A tryptophan in a loop was the most distinctive residue of the site on this target, an OmpA family protein from an Acetobacteraceae bacterium. The binder was a helical minibinder of 80 residues. All structures were modelled, and every effect on binding should be read as a prediction drawn from them.

Target sequence: MRRWTITFSAAFCLPLWMAACASSPPASQKFVVFFEGWSAALDAPAQTMISTAAKWADEHPDEVVTVAGFADPEGSPQANLAISRTRAQVVADQLMRDGVARTRIRITAQGPTDFTLTSLESRRVEVAIAAL

Starting binder sequence: QKKYSAEELKEILEIMLEFIKNNPLDDPGAPPSVKQHYDDAEEILEDILENDDNSLKELEQSKEFAKEAIELFIKYRLSQ

Backbone model:
Amino acid sequence: MRRWTITFSAAFCLPLWMAACASSPPASQKFVVFFEGWSAALDAPAQTMISTAAKWADEHPDEVVTVAGFADPEGSPQANLAISRTRAQVVADQLMRDGVARTRIRITAQGPTDFTLTSLESRRVEVAIAAL
Amino acid sequence: QKKYSAEELKEILEIMLEFIKNNPLDDPGAPPSVKQHYDDAEEILEDILENDDNSLKELEQSKEFAKEAIELFIKYRLSQ
């Protein structure tokens, strides 16, 4: 056995090795874009977040980019689903402008699925970059 | 600080829907997000105007979303 740090060998990150207490999930990254009211407009902070996500995607070229729109639980369910669809497409278009290939992007939109979230927390698009 | 009544909002929504119906966006060169926004605005306006039991908040929601869609449509058309 090597004398330094090999007793905490990352190669043995199994429950058997106490690594279970600090187990690493599969490599993934999530970026969140929030929206105001019933707008699909991207403000400067949103554009910066998307640019950061695009840079991450470029650094991980084999990973799939999932763009998921989420519906506000308040208001018309049909309207909120439609708005979440538009928001997801807006973020996807911006990712493509920032250099992410269309073929890497999956776009989804969901109706109100988490009623414990506020409208502010729900009016979002999540960009998840992960190996399958 | 202009506040609209429910009746005034419905009139605005009807005008917006009529605009969309008379100005279809079927250009394959349109950015996907502009097209999606326009189509979603049409869907929302059709649904909200078919129902009499809409809150003021829902009418305002539809107006703000449709306004953005129409603004992006006009901007796109002027760039052609």

On the target, the site comprised the loop carrying Trp38, a second loop around Ser76, and a helical stretch from Gln78 to Asp93. The binder's helix 2 ran along that stretch, while helix 3 faced the loops. Each mutant was made from, and compared with, the best design so far, termed the reference.

## Mutant 1: I44K and E68Y

Predicted engagement of the target by the I44K/E68Y mutant waned sharply. In the reference, Ile44 of helix 2 lay against the target's Ala79, Ala82 and Ile83, while Glu68 of helix 3 hydrogen-bonded to Ser39 and the backbone of Ala40. The mutant could not be placed reliably on the target. A charge on a nonpolar patch or a bulky ring at a polar loop could each have been responsible, but the changes were not tested separately.

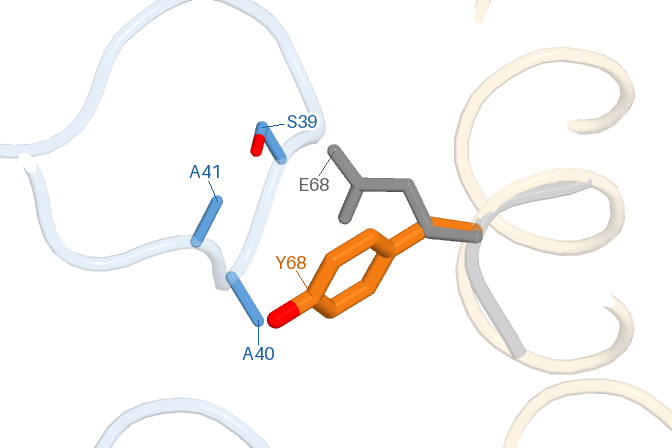
E68Y near target Ser39, Ala40 and Ala41, with the mutant overlaid on the reference pose; in close-ups the old side chain is gray, the new one orange and target residues blue. Only one of the repeated predictions is pictured each time, with dashes for its possible hydrogen bonds; the text goes by what most predictions agree on, which may be fewer bonds.

## Mutant 2: Q61F

Upon Q61F, the complex was predicted to form far less readily. Gln61 of helix 3 had rested against the target's Trp38 and Ile83 and hydrogen-bonded to Asn80. With phenylalanine, no dependable binding mode emerged. Although an aromatic ring might seem a natural partner for tryptophan, it was probably too large and rigid for this space.

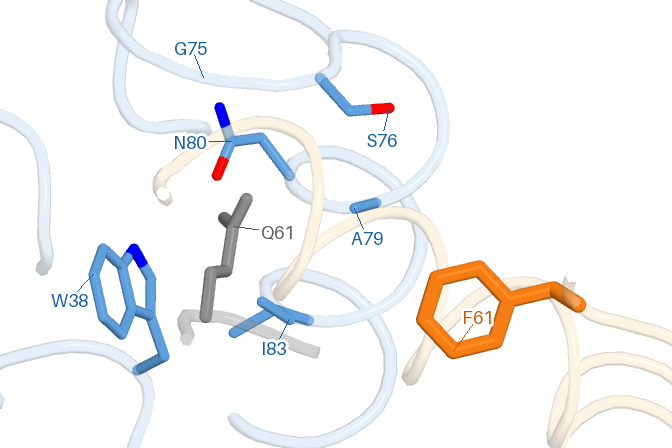
Q61F overlaid on the reference pose, with target Trp38, Asn80, Ile83 and nearby residues.

## Mutant 3: E43K

The predicted affinity of the E43K mutant came out behind that of the reference. Glu43 of helix 2 had formed a salt bridge with the target's Arg85, whereas lysine made no lasting contact. The charge reversal presumably replaced attraction to the arginine with repulsion.

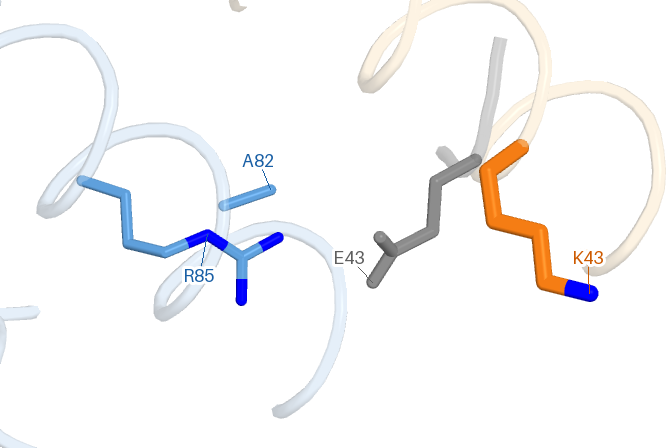
E43K beside target Ala82 and Arg85.

## Mutant 4: E71D

The computed effect of E71D on binding was an improvement. Neither glutamate nor the shorter aspartate at this helix 3 position kept steady contact with the target. Elsewhere, the binder's Lys57 lost its salt bridge to the target's Glu74, and the binder's Glu58 no longer lay against Gly75. The contacts therefore did not explain the gain. This mutant became the reference, and E71D was carried forward.

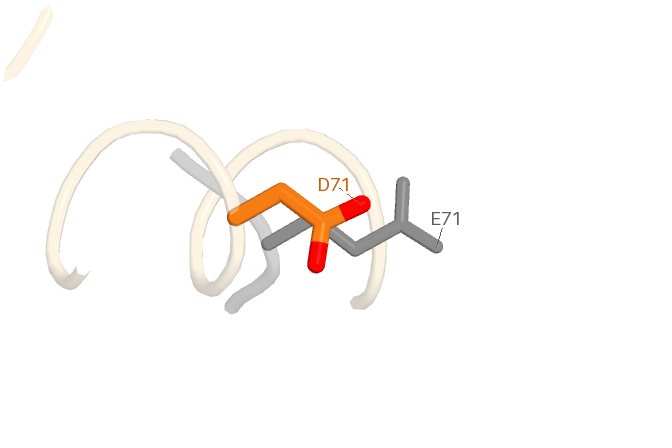
E71D, with no target residue close enough to be drawn.

## Mutant 5: D40W

The predicted outcome of D40W was a large loss of binding. Asp40, in the middle of helix 2, had touched the target's Ala82, formed a salt bridge with Arg85, and hydrogen-bonded to the side chain and backbone of Thr86. The tryptophan mutant had no well-defined position on the target. An indole could not reproduce the carboxylate's polar network and probably crowded the helices as well.

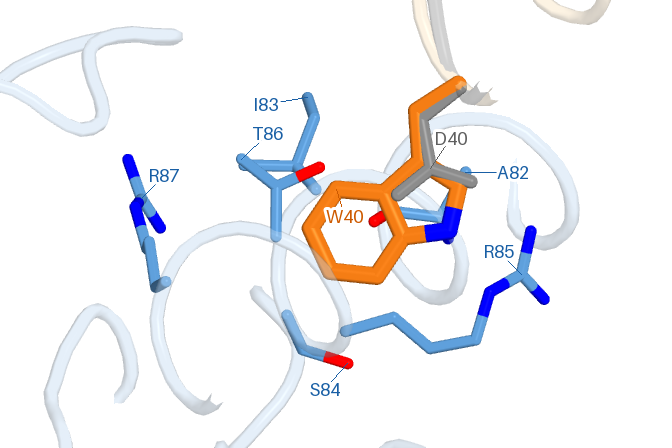
D40W overlaid on the reference pose, with target Ala82, Arg85, Thr86 and their neighbours.

## Mutant 6: P32H

Modelled engagement of the target by the P32H mutant weakened. Pro32, at the start of helix 2, had nestled against the target's Gln89 and Asp93. Histidine kept the Gln89 contact but exchanged the packing on Asp93 for a hydrogen bond from its own backbone. That bond apparently did not make up for the compact fit, or perhaps the rigidity, of the proline ring.

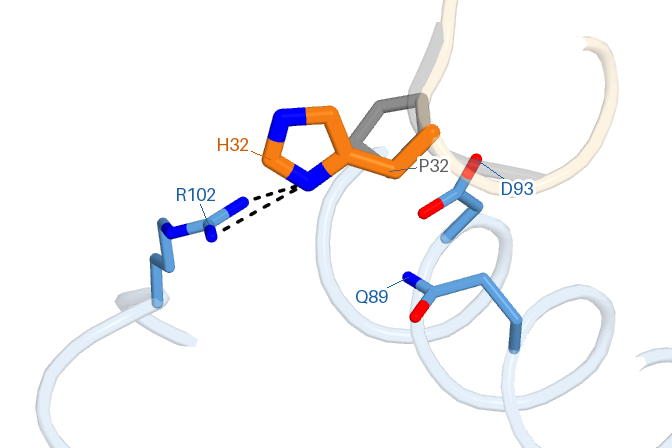
P32H with target Gln89, Asp93 and Arg102.

## Mutant 7: D40R

Upon D40R, the modelled complex formed much less readily. The links from Asp40 to the target's Arg85 and Thr86 gave way to a model with no trustworthy binding arrangement. Arginine brought extra length and a positive charge next to Arg85. Together with the tryptophan result, this suggested that the position needed a small side chain, a negative charge, or both.

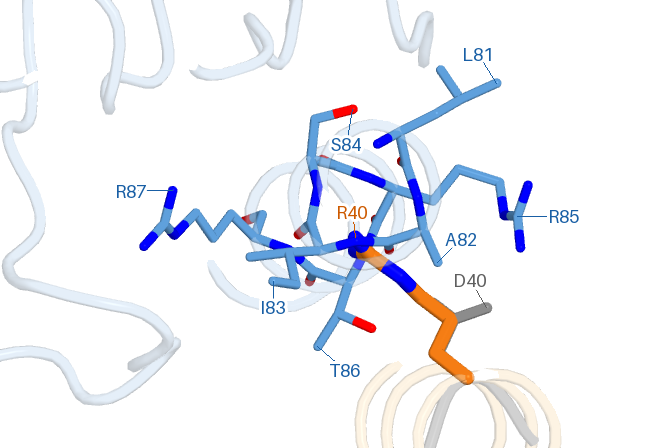
D40R overlaid on the reference pose, with the target stretch from Leu81 to Arg87.

## Mutant 8: Q36T

The Q36T mutant came out far behind the reference in predicted affinity. In the current reference, Gln36 of helix 2 lay against the target's Arg85 and Gln89, but the shorter threonine reached only Gln89. Threonine's branched side chain is also less suited to a helix, which may have contributed. The lost contact alone hardly explained so large a drop, since the starting design had also lacked it.

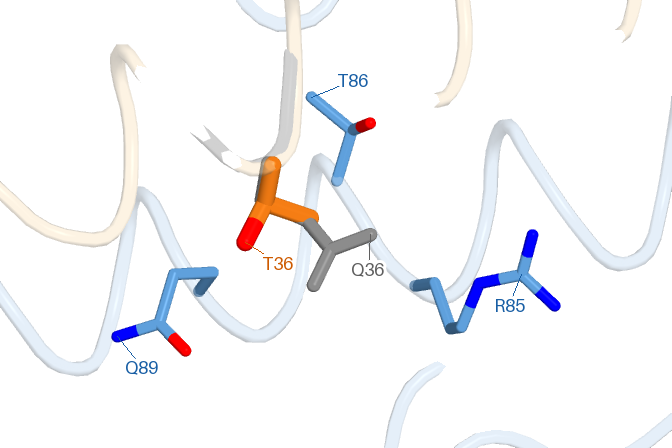
Q36T with target Arg85, Thr86 and Gln89.

## Mutant 9: S33K and V34F

The combined effect of S33K and V34F on predicted binding was a large reduction. Ser33 of helix 2 had fitted against the target's Gln89, Val90 and Asp93, hydrogen-bonding to Asp93 through its hydroxyl and its backbone. The binder's Val34 had only grazed Asp93. The mutant could not be docked with any certainty. Lysine might in principle have paired with the aspartate, but both changes added bulk, and their effects could not be separated.

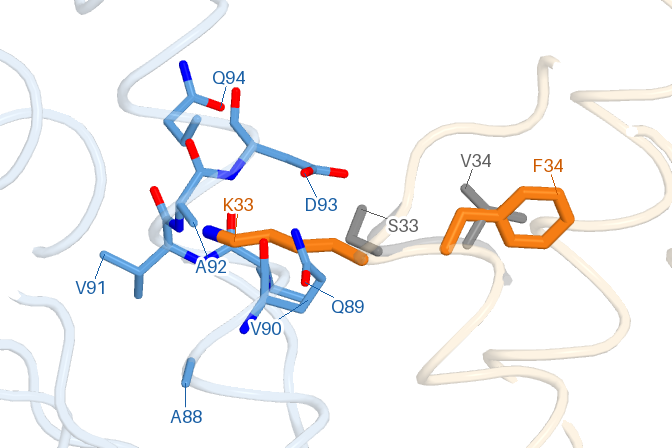
S33K and V34F overlaid on the reference pose, with the target stretch from Ala88 to Gln94.

## Mutant 10: S33D

The outcome of S33D was a severe loss of computed binding. The close fit of Ser33 against the target's Gln89, Val90 and Asp93 was replaced by an uncertain placement of the binder. Aspartate was larger than serine, could not donate the hydroxyl's hydrogen bond, and would be expected to repel Asp93.

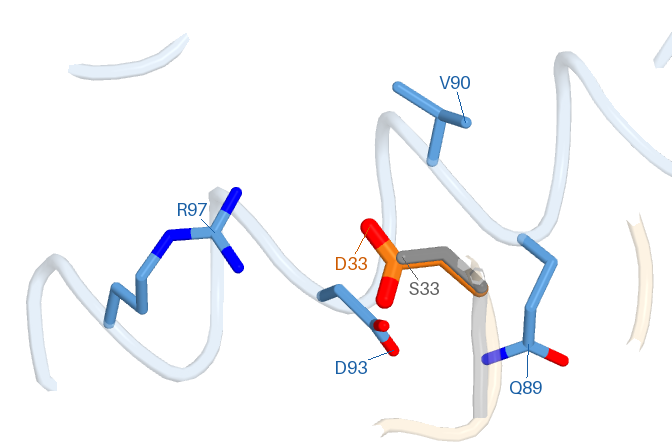
S33D overlaid on the reference pose, with target Gln89, Val90, Asp93 and Arg97.

## Mutant 11: S33Q

Predicted engagement of the target by the S33Q mutant fell steeply. Again no reliable complex was obtained, although glutamine was neutral and could in principle have donated a hydrogen bond to the target's Asp93, as Ser33 had. Charge alone thus could not account for the results here. Every replacement tried was larger than serine, suggesting a tight limit on size.

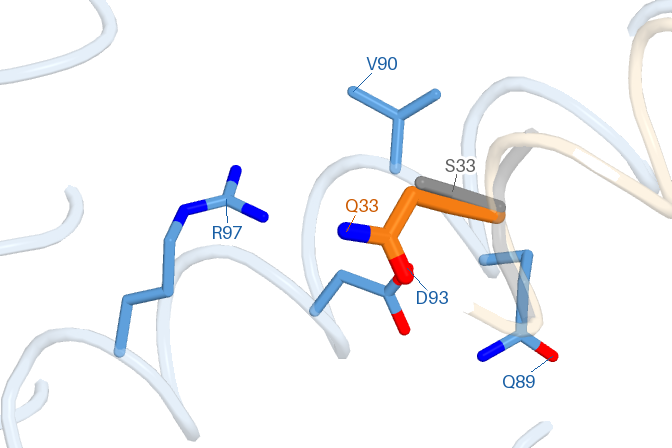
S33Q overlaid on the reference pose, with target Gln89, Val90, Asp93 and Arg97.

## Mutant 12: E43D

Upon E43D, the complex was predicted to form less readily. Aspartate kept the charge of Glu43 but lost the salt bridge to the target's Arg85, and the binder's Asp40 also lost its hydrogen bond to the Thr86 backbone. Taken with E43K, this implied that the position required both a negative charge and the reach of glutamate.

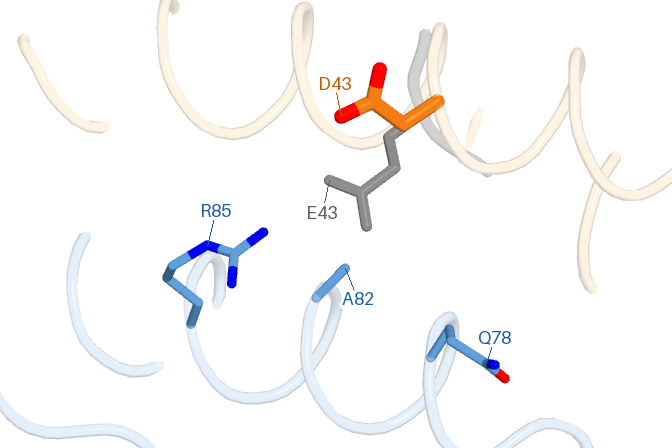
E43D with target Gln78, Ala82 and Arg85.

## Mutant 13: Q61I

The computed affinity of the Q61I mutant came out well behind that of the reference, in which Gln61 now both touched and hydrogen-bonded to the target's Trp38. Isoleucine left the binder without a convincing position. As with phenylalanine, a bulky nonpolar group seemed to fit poorly beside the tryptophan, where the flexible glutamine had been accommodated.

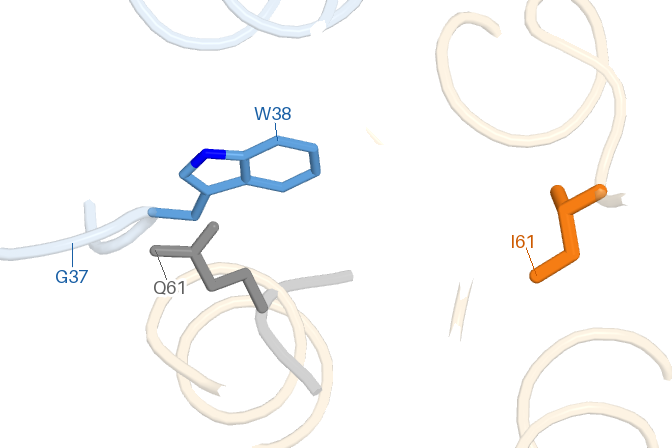
Q61I overlaid on the reference pose, with target Gly37 and Trp38.

## Mutant 14: D47I and S62A

The predicted effect of D47I with S62A was a large improvement in binding. Asp47 of helix 2 had only brushed the target's Ser76, whereas isoleucine packed against Gln78. On helix 3, Ser62 had scarcely met Trp38, whereas alanine rested against it. The binder's Ile44 and Ile48 also gained contact with Trp38. Replacing marginal polar groups with nonpolar ones plausibly let the surfaces close more snugly, although neither change could be credited alone. Both were carried forward in the new reference.

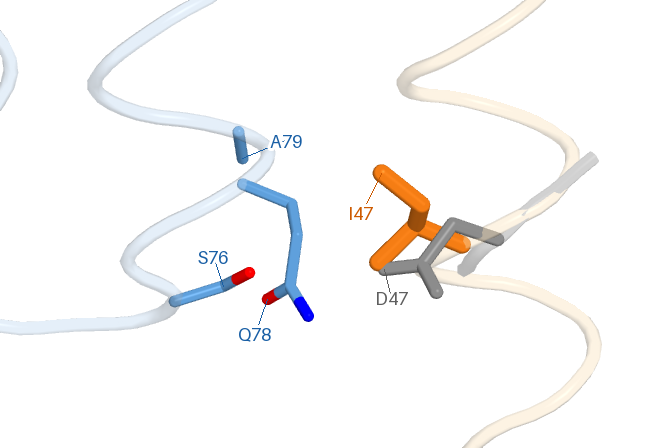
D47I with target Ser76, Gln78 and Ala79.

## Mutant 15: Q61G

The outcome of Q61G was a gain in predicted binding. Gln61 had packed against and hydrogen-bonded to the target's Trp38, which glycine only skimmed. The binder's Ile44, Ile48 and Ala62 also lost their contacts with that residue, so the contacts did not account for the gain. One reading, consistent with the phenylalanine and isoleucine mutants, was that room beside Trp38 mattered more than the glutamine's interactions. Q61G was retained, and this mutant became the reference.

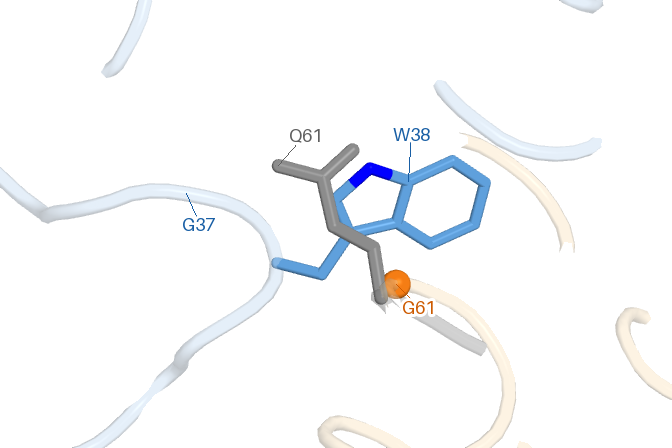
Q61G with target Gly37 and Trp38.

## Mutant 16: D40N

Modelled engagement of the target by the D40N mutant declined greatly. Asparagine kept the packing of Asp40 on the target's Ala82 and its hydrogen bond to the Thr86 side chain, and added one to the Ala82 backbone. However, it lost the Arg85 salt bridge and the bond to the Thr86 backbone. Because asparagine nearly matches aspartate in size, the result pointed to the carboxylate itself, which all three replacements here lacked.

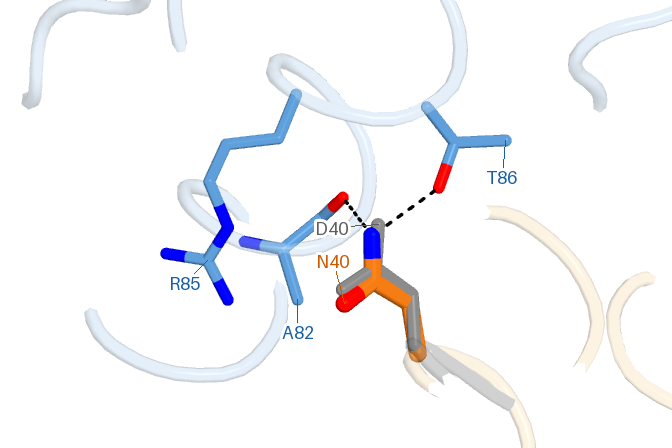
D40N with target Ala82, Arg85 and Thr86.

## The final design and the target's preferences

Mutant 15, carrying D47I, Q61G, S62A and E71D, was the best design overall. Its predicted binding was far better than that of the starting design, and its interface was modelled with confidence.

Final binder sequence: QKKYSAEELKEILEIMLEFIKNNPLDDPGAPPSVKQHYDDAEEILEIILENDDNSLKELEGAKEFAKEAIDLFIKYRLSQ

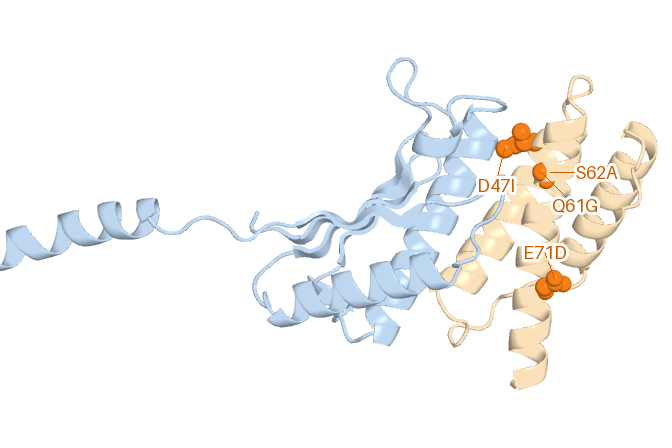
The whole final complex, with the target pale blue, the binder pale orange and side chains that differ from the start as orange spheres.

The predictions favored a binder whose helix 2 met the target's Arg85 with acidic side chains: aspartate at position 40, also bonded to Thr86, and the longer glutamate at 43. Near the target's Gln89 and Asp93, they favored a compact Pro32, a small hydrogen-bonding Ser33 and a long Gln36. Nonpolar Ile44 covered the target's Ala79, Ala82 and Ile83, and Ile47, introduced together with Ala62, extended the packing to Gln78.

On helix 3, the predictions favored glycine at 61 beside the target's Trp38, and aspartate at 71 for reasons that remained unclear. The binder's Phe65 packed against Trp38, Ile83 and Thr86, Glu68 bonded to Ser39 and Ala40, and His37 of helix 2 touched Thr86, but none of these was changed on its own. The predictions disfavored removing the negative charge at 40 or 43, shortening 36 or 43, enlarging 32 or 33, and placing a bulky nonpolar side chain at 61.